# Side-chain replacements in a nanobody against a RelE/ParE family toxin

The starting design was a 120-residue nanobody (VHH), modelled against a mainly helical face of a type II toxin-antitoxin system RelE/ParE family toxin from Capnocytophaga. All structures and effects on binding are computed estimates, not measurements. Numbering is sequential along each chain and follows no antibody scheme.

Target: MRVNWVIEAKKKYYETLDYWDRHNGSFDYSFKIIQAVETLEDELVEAPYFLATYSEQMDLYRKYFLNKRFIIYYKVYEELGVIEIRDFRSCYQEPLF

Starting design: QVQLQESGGGLVQAGGSLRLSCAASGSIFLRIPTGWYRQAPGKQRELVAAINNDGGTAYANSVKGRFTISRDNAANTVYLQMNSLKPEDTAVYYCNVVGYVGGPGRPHYWGQGTQVTVSS

Structure prediction before any mutation:
Amino acid sequence: MRVNWVIEAKKKYYETLDYWDRHNGSFDYSFKIIQAVETLEDELVEAPYFLATYSEQMDLYRKYFLNKRFIIYYKVYEELGVIEIRDFRSCYQEPLF
Amino acid sequence: QVQLQESGGGLVQAGGSLRLSCAASGSIFLRIPTGWYRQAPGKQRELVAAINNDGGTAYANSVKGRFTISRDNAANTVYLQMNSLKPEDTAVYYCNVVGYVGGPGRPHYWGQGTQVTVSS
């Protein structure tokens, strides 16, 4: 399986990294976010459903990561071997579910 | 195509130092955050150090204070100075772009890496 990010999720992720770099005047927190995202992507490839919450209404999976500070929403296309990241949010934003 | 070449690995005693180099064949390397990963036998590859576009640096807790990442833009090269080496630092070291989530997936062009072996 492989991970693919939709354009809007990529934008939100990059904007989050840029925000924390500027807010802190330091790369340290963005580095932690990058580490956590890379770990999460590897975990999704290995076991896409493990510890995920699912919404039938939205047909999306949700996972929190980095001490529940961030959220990803994704779909699993098993026939294509693709995990599609549809949204990226911080815990201070209203969740989709 | 951009090609990444790691070099500078070797065998050293614990407490020793090594300097790794990562040379890129293209200039795109300098406009995207770059970092060093390592993979020890039986473990997943881990990000240990990175340098962003503005020259800011960050490190994994396991190497902080011992490793220093730097960049020479004129040489199109990123370095990892590794001091106070421990046996736990034994791994193959790779350089790559960092924090880039391309579709489909992350960048997948890994070099052969450079072996670092730290003996006690």
């Amino acid at each position: 399986m492989r991970v693919n990010w939709v354009i809007e999720a990529k934008k939100k992720y990059y904007e989050t990294l840029d925000y924390w770099d500027r807010h802190n005047g330091s790369f340290d927190y963005s580095f932690k976010i990058i580490q956590a995202v890379e770990t999460l992507e590897d975990e999704l490839v290995e076991a896409p459903y493990f510890l995920a919450t699912y919404s039938e209404q939205m047909d999306l999976y949700r996972k929190y990561f980095l001490n529940k500070r961030f959220i990803i929403y994704y779909k699993v296309y098993e026939e294509l071997g693709v995990i599609e990241i549809r949204d990226f949010r911080s815990c201070y934003q209203e969740p989709l579910f | 195509q951009v090609q990444l070449q790691e070099s500078g690995g070797g065998l050293v005693q614990a407490g020793g130092s090594l300097r790794l180099s990562c040379a890129a064949s293209g200039s795109i390397f300098l406009r995207i955050p770059t970092g060093w990963y390592r993979q020890a036998p039986g473990k997943q590859r881990e990000l240990v150090a990175a340098i962003n576009n503005d020259g800011g640096t960050a490190y994994a807790n396991s190497v902080k204070g011992r490793f220093t990442i730097s960049r020479d833009n004129a040489a199109n090269t990123v370095y990892l100075q590794m001091n106070s080496l421990k046996p736990e630092d034994t791994a193959v070291y790779y350089c790559n772009v960092v924090g880039y989530v391309g579709g489909p997936g992350r960048p997948h062009y890994w070099g052969q890496g450079t072996q670092v072996t730290v003996s006690s």

The binder's CDR2 residues A50, N52 and A58 rested on target F27, with A50 and A58 also reaching F31. In the framework, L47 met target F31 and hydrogen-bonded through its backbone to Q35, while Y37 hydrogen-bonded to target E38. In CDR3, V98 lay against target I34 and P104 against N4. Binder V101 contacted target W5, K10, Y13 and Y14, with a backbone hydrogen bond to Y14.

## 1. A58F and Y100F

With A58F and Y100F, predicted affinity fell far below that of the starting design, which remained the current lead. Binder F58 met target F27 and F31 as alanine had, and position 100 still only grazed target Y14. Binder P33 gained contact with target F27 and N52 a hydrogen bond to D21, but the framework hydrogen bonds to target E38 and Q35 disappeared. A bulkier residue 58 may have displaced the framework, although neither replacement was tested alone.

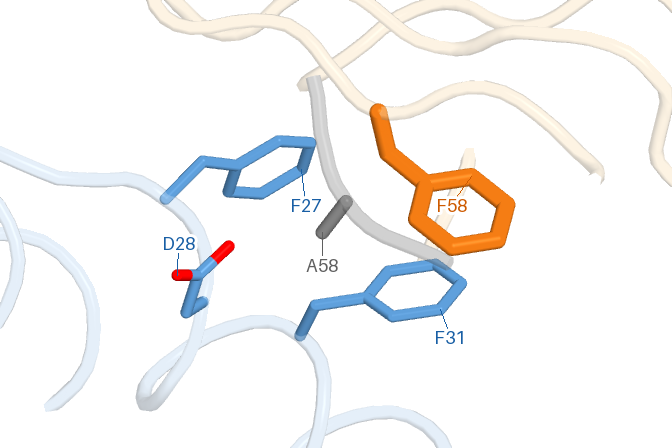
A58F beside target F27, D28 and F31, with the old side chain gray, the new one orange and target residues blue. These views use one predicted model apiece and draw its polar contacts as dashes; the text goes by what most predictions agree on, which may be fewer bonds.

## 2. G103F

Adding G103F was predicted to weaken binding, and it was not kept. The CDR3 glycine had brushed target N4 and K10, whereas phenylalanine brushed only K10. The ring found no substantial packing and may have restricted the loop.

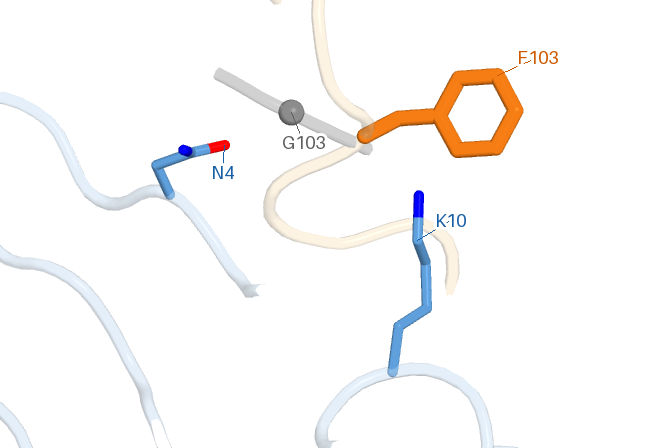
G103F with target N4 and K10.

## 3. D54Y and G56M

In the D54Y and G56M variant, the modelled association was stronger, and this became the current lead. In CDR2, D54 had lacked a steady partner and G56 had only skimmed target F27. Y54 hydrogen-bonded to target D18 and lay against D18, D21 and R22, while M56 covered target D21, G25, S26 and F27. Binder N52 gained a hydrogen bond to target D21, though L47 lost its bond to Q35. Added packing and removal of a negative charge near target aspartates are both plausible causes, but the replacements' shares were not separated.

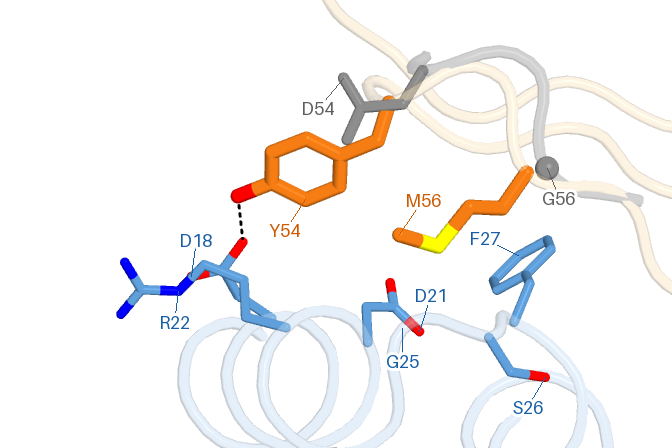
D54Y and G56M with target D18, D21, R22, G25, S26 and F27.

## 4. R106Y

Judged against the current lead, the R106Y variant had a much looser predicted hold and was dropped. In CDR3, R106 had formed a salt bridge with target E41. Tyrosine instead lay against target K10, K11 and Y14 in a shifted pose, where binder V98 left target I34 and V101 left W5 and Y13. The charge pair probably helped hold the loop in place.

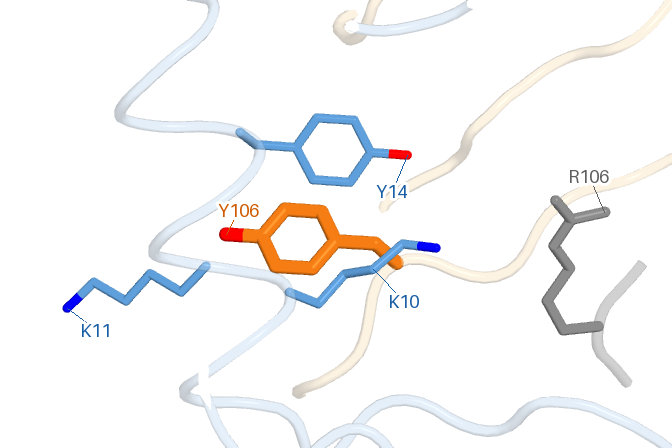
R106Y with target K10, K11 and Y14, the old binder laid onto the new pose.

## 5. G102Y

G102Y left the computed stability of the complex about unchanged and was not carried forward. The CDR3 glycine had lightly touched target N4, W5 and K10. Y102 formed a backbone-to-backbone hydrogen bond with target W5, and binder P104 settled against target N4. The ring itself added no clear packing, which may explain the lack of benefit.

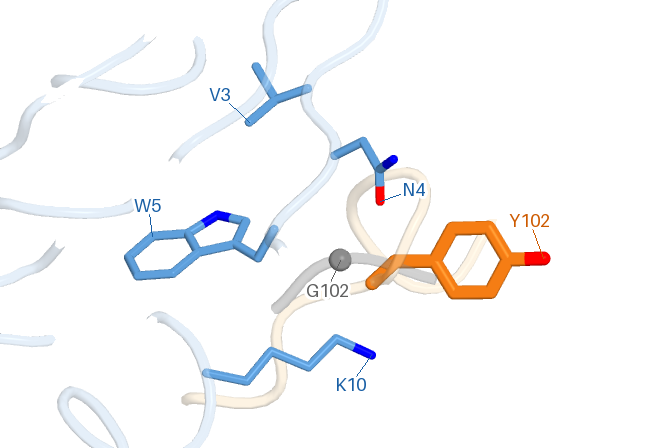
G102Y with target V3, N4, W5 and K10.

## 6. I51L and V101I

The variant carrying I51L and V101I was predicted to underperform the current lead by a wide margin and was discarded. In CDR2, I51 had only grazed target F27, while V101 in CDR3 had engaged target W5, Y13 and Y14. The pose shifted, and neither new residue kept a steady contact. This pair alone could not show which replacement was responsible.

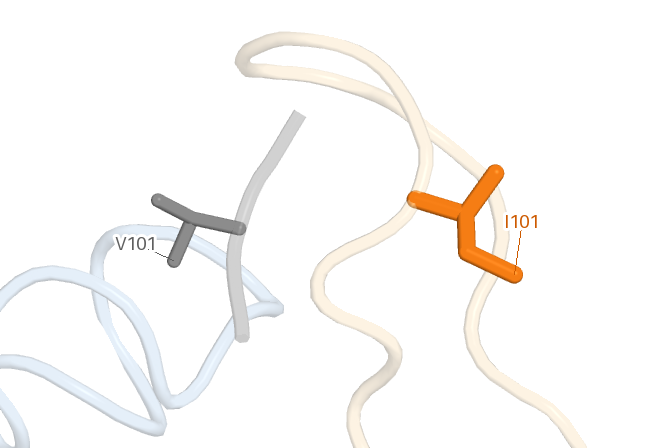
V101I, with the old binder laid onto the new pose and no target residue close enough to draw.

## 7. I51L

With I51L alone, predicted affinity was again sharply lowered, and the current lead stood. Leucine grazed target F27 just as isoleucine had, yet the pose moved and binder V101 lost target W5, Y13 and its hydrogen bond to Y14. I51L therefore sufficed for a large loss without V101I. Its direct contacts do not explain this, but the position commonly faces a nanobody's core, where altered branching could reshape CDR2.

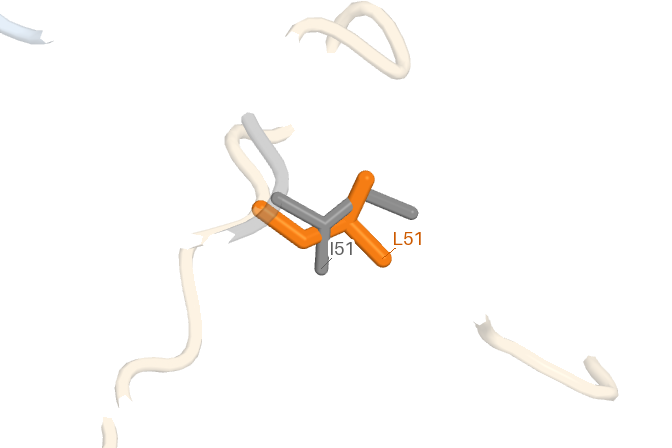
I51L, with the old binder laid onto the new pose and no target residue close enough to draw.

## 8. I51Y and G103E

Introducing I51Y and G103E was expected to make binding far weaker, and neither was kept. The original residues had only marginal contacts, I51 with target F27 and G103 with target N4 and K10. The variant could not be placed reliably, so its contacts were unknown. Both positions had responded poorly to other replacements, and either could have contributed.

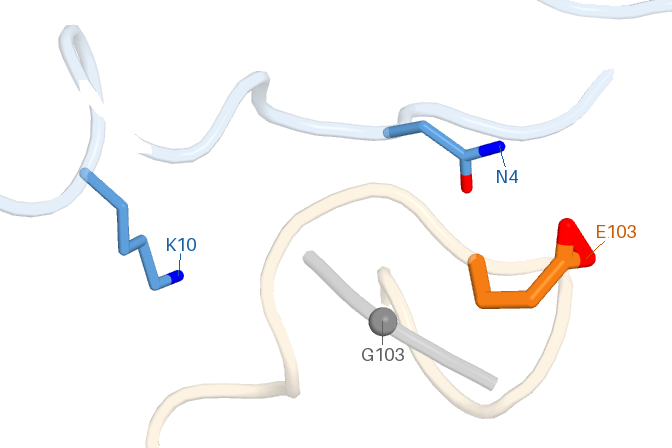
G103E with target N4 and K10.

## 9. N52V and A58R

In the N52V and A58R variant, the predicted association was much weaker than in the current lead, which was retained. N52 had hydrogen-bonded to target D21 and rested on F27, while A58 had sat against target F27 and F31. No dependable pose emerged. Valine cannot make that side-chain hydrogen bond, and arginine may fit poorly against aromatic rings at such close range, but the effects were confounded.

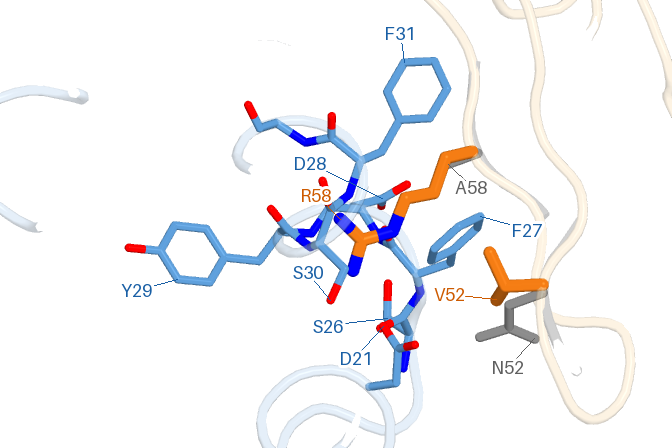
N52V and A58R with target D21, S26, F27, D28, Y29, S30, F31 and K32, the variant laid onto the earlier design's pose.

## 10. A50W and V98A

With A50W and V98A, the modelled hold on the target was far looser, and the pair was rejected. A50 had fitted against target F27 and F31, and V98 against target I34. The variant's placement was uncertain. Tryptophan may have crowded the target's rings, or alanine may have left a gap beside I34.

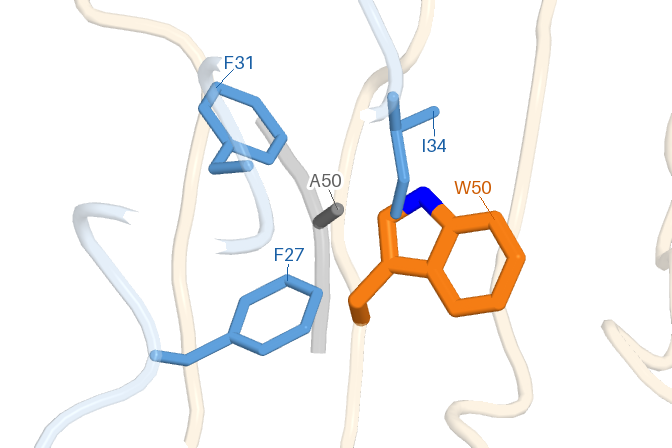
A50W with target F27, F31 and I34.

## 11. N52V

N52V by itself was computed to destabilize the complex severely and was not adopted. No reliable pose remained, so the earlier loss had not required A58R. Asparagine had both bonded to target D21 and lain against F27. A branched, nonpolar side chain probably suits this partly charged site poorly.

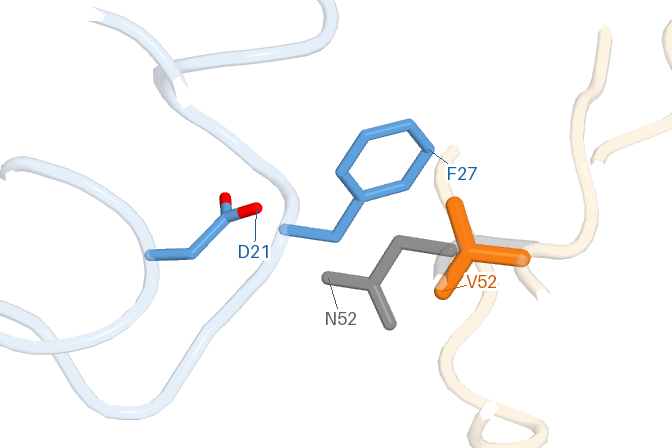
N52V with target D21 and F27.

## 12. N52F and G99T

The N52F and G99T variant fell far short of the current lead in predicted binding and was set aside. It too lacked a trustworthy pose. Phenylalanine removed the polar group that had bonded to target D21, while threonine added bulk where CDR3's G99 had passed close to target Y13, Y14, L17 and I34. Crowding at either site was possible.

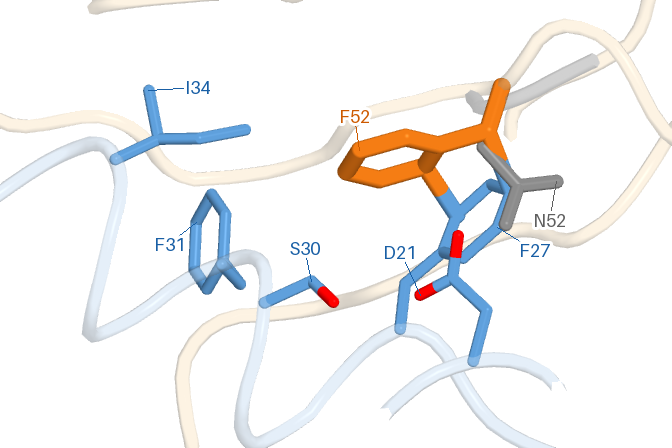
N52F with target D21, F27, S30, F31 and I34.

## 13. N52S and Y54F

N52S together with Y54F lowered predicted affinity, leaving the current lead in place. S52 stayed against target F27 but lacked the hydrogen bond to D21. F54 lost tyrosine's bond to target D18 and only skimmed D18 and R22. Binder M56 also left target G25, and V98 left I34. The missing hydrogen bonds probably mattered, though their effects were not separated. The decline was milder than with N52V, suggesting that size or polarity at position 52 also counted.

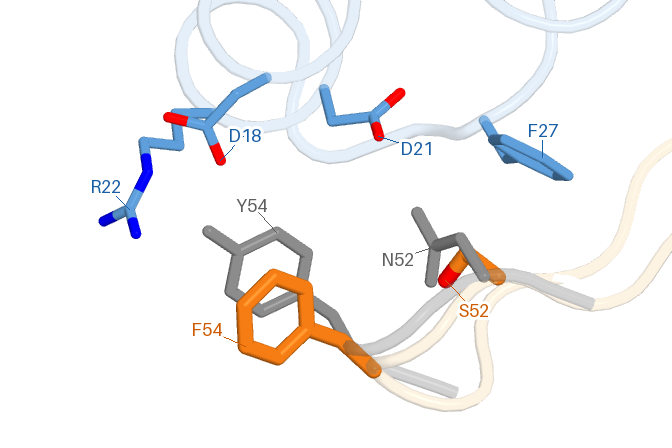
N52S and Y54F with target D18, D21, R22 and F27.

## 14. Y100G

Y100G was predicted to make little difference to binding and was not retained. The CDR3 tyrosine had only brushed target Y14, and glycine had no steady contact. Binder V101 gave up target W5, Y13 and its hydrogen bond to Y14. However, binder V98 gained a backbone hydrogen bond to Y14, and P104 met target W5 and K10. The loop apparently compensated by exchanging partners.

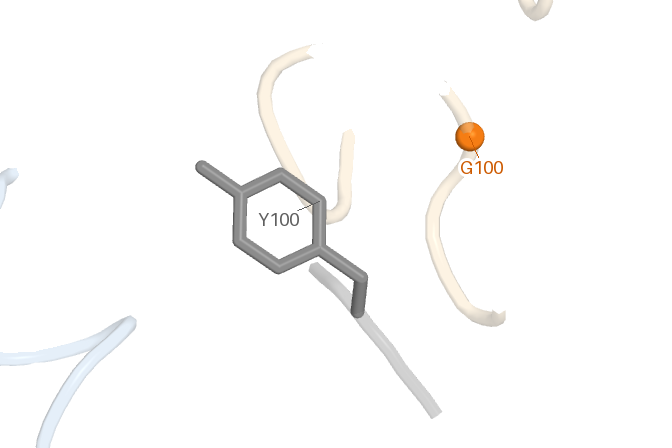
Y100G, with the old binder laid onto the new pose and no target residue close enough to draw.

## 15. V98E

In the V98E variant, the computed association was much weaker, and the current lead was kept. Valine had rested on target I34, whereas the glutamate variant had no credible pose. Placing a carboxylate against this hydrophobic surface was probably costly.

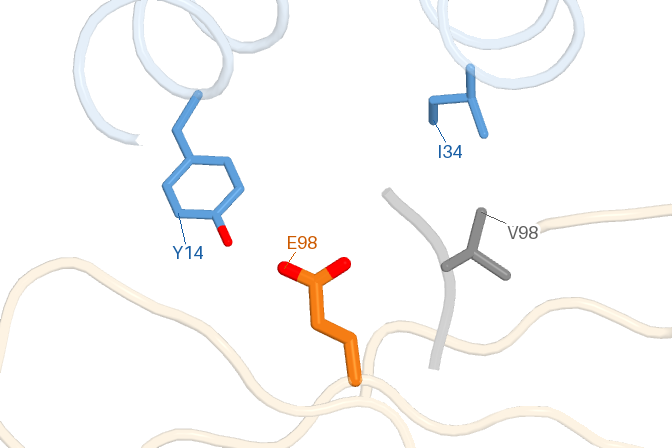
V98E with target Y14 and I34, the variant laid onto the earlier design's pose.

## 16. P33Y

With P33Y, the predicted hold on the target was firmer, and this variant became the current lead. The CDR1 proline had lacked a steady contact, whereas tyrosine lay against target L17, F27 and I34. Binder I32 and V98 now met target Y14, and G99 hydrogen-bonded to it through the backbone. Binder Y54 lost contact with target D21, V98 with I34, and V101 with W5. Covering the hydrophobic patch with an aromatic ring probably outweighed these losses.

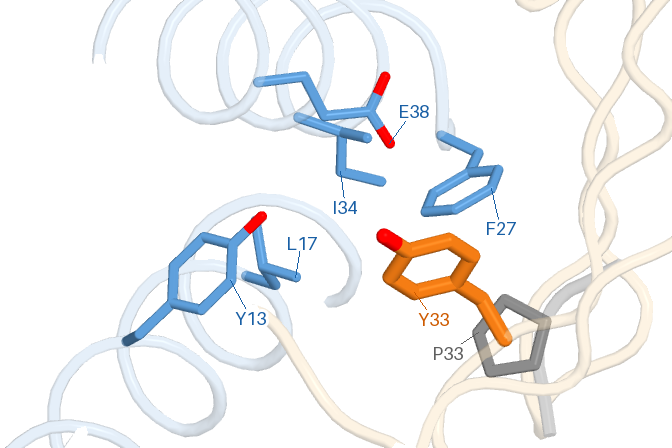
P33Y with target Y13, L17, F27, I34 and E38.

## The final design and the target's preferences

The best design carried P33Y, D54Y and G56M. It was predicted to bind far better than the start, with a confidently modelled interface.

Final design: QVQLQESGGGLVQAGGSLRLSCAASGSIFLRIYTGWYRQAPGKQRELVAAINNYGMTAYANSVKGRFTISRDNAANTVYLQMNSLKPEDTAVYYCNVVGYVGGPGRPHYWGQGTQVTVSS

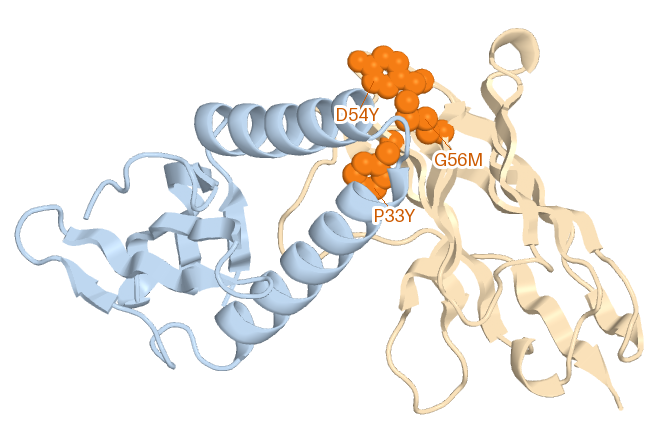
The whole final complex, with the target pale blue, the binder pale orange and side chains differing from the start as orange spheres.

The predictions favor covering the target's hydrophobic L17, F27, F31 and I34 with an aromatic residue at binder position 33, supported by L47 and small residues at 50 and 58. Bulky replacements at the latter two positions fared badly, though only in paired tests. Around target D18, D21 and R22, the favored combination was a compact, polar N52, a hydrogen-bonding Y54 and a flexible, nonpolar M56.

On the opposite side, binder Y37 hydrogen-bonded to target E38, and R106 supplied a positive charge for target E41 and D42. CDR3 covered the surface around target W5, K10, Y13 and Y14, finally using chiefly Y100 and P104, although its contacts varied between models. The predictions favor keeping I51, G103, a nonpolar residue at 98 and the charge at 106, and avoiding nonpolar replacements at 52 or bulk that finds no surface to cover.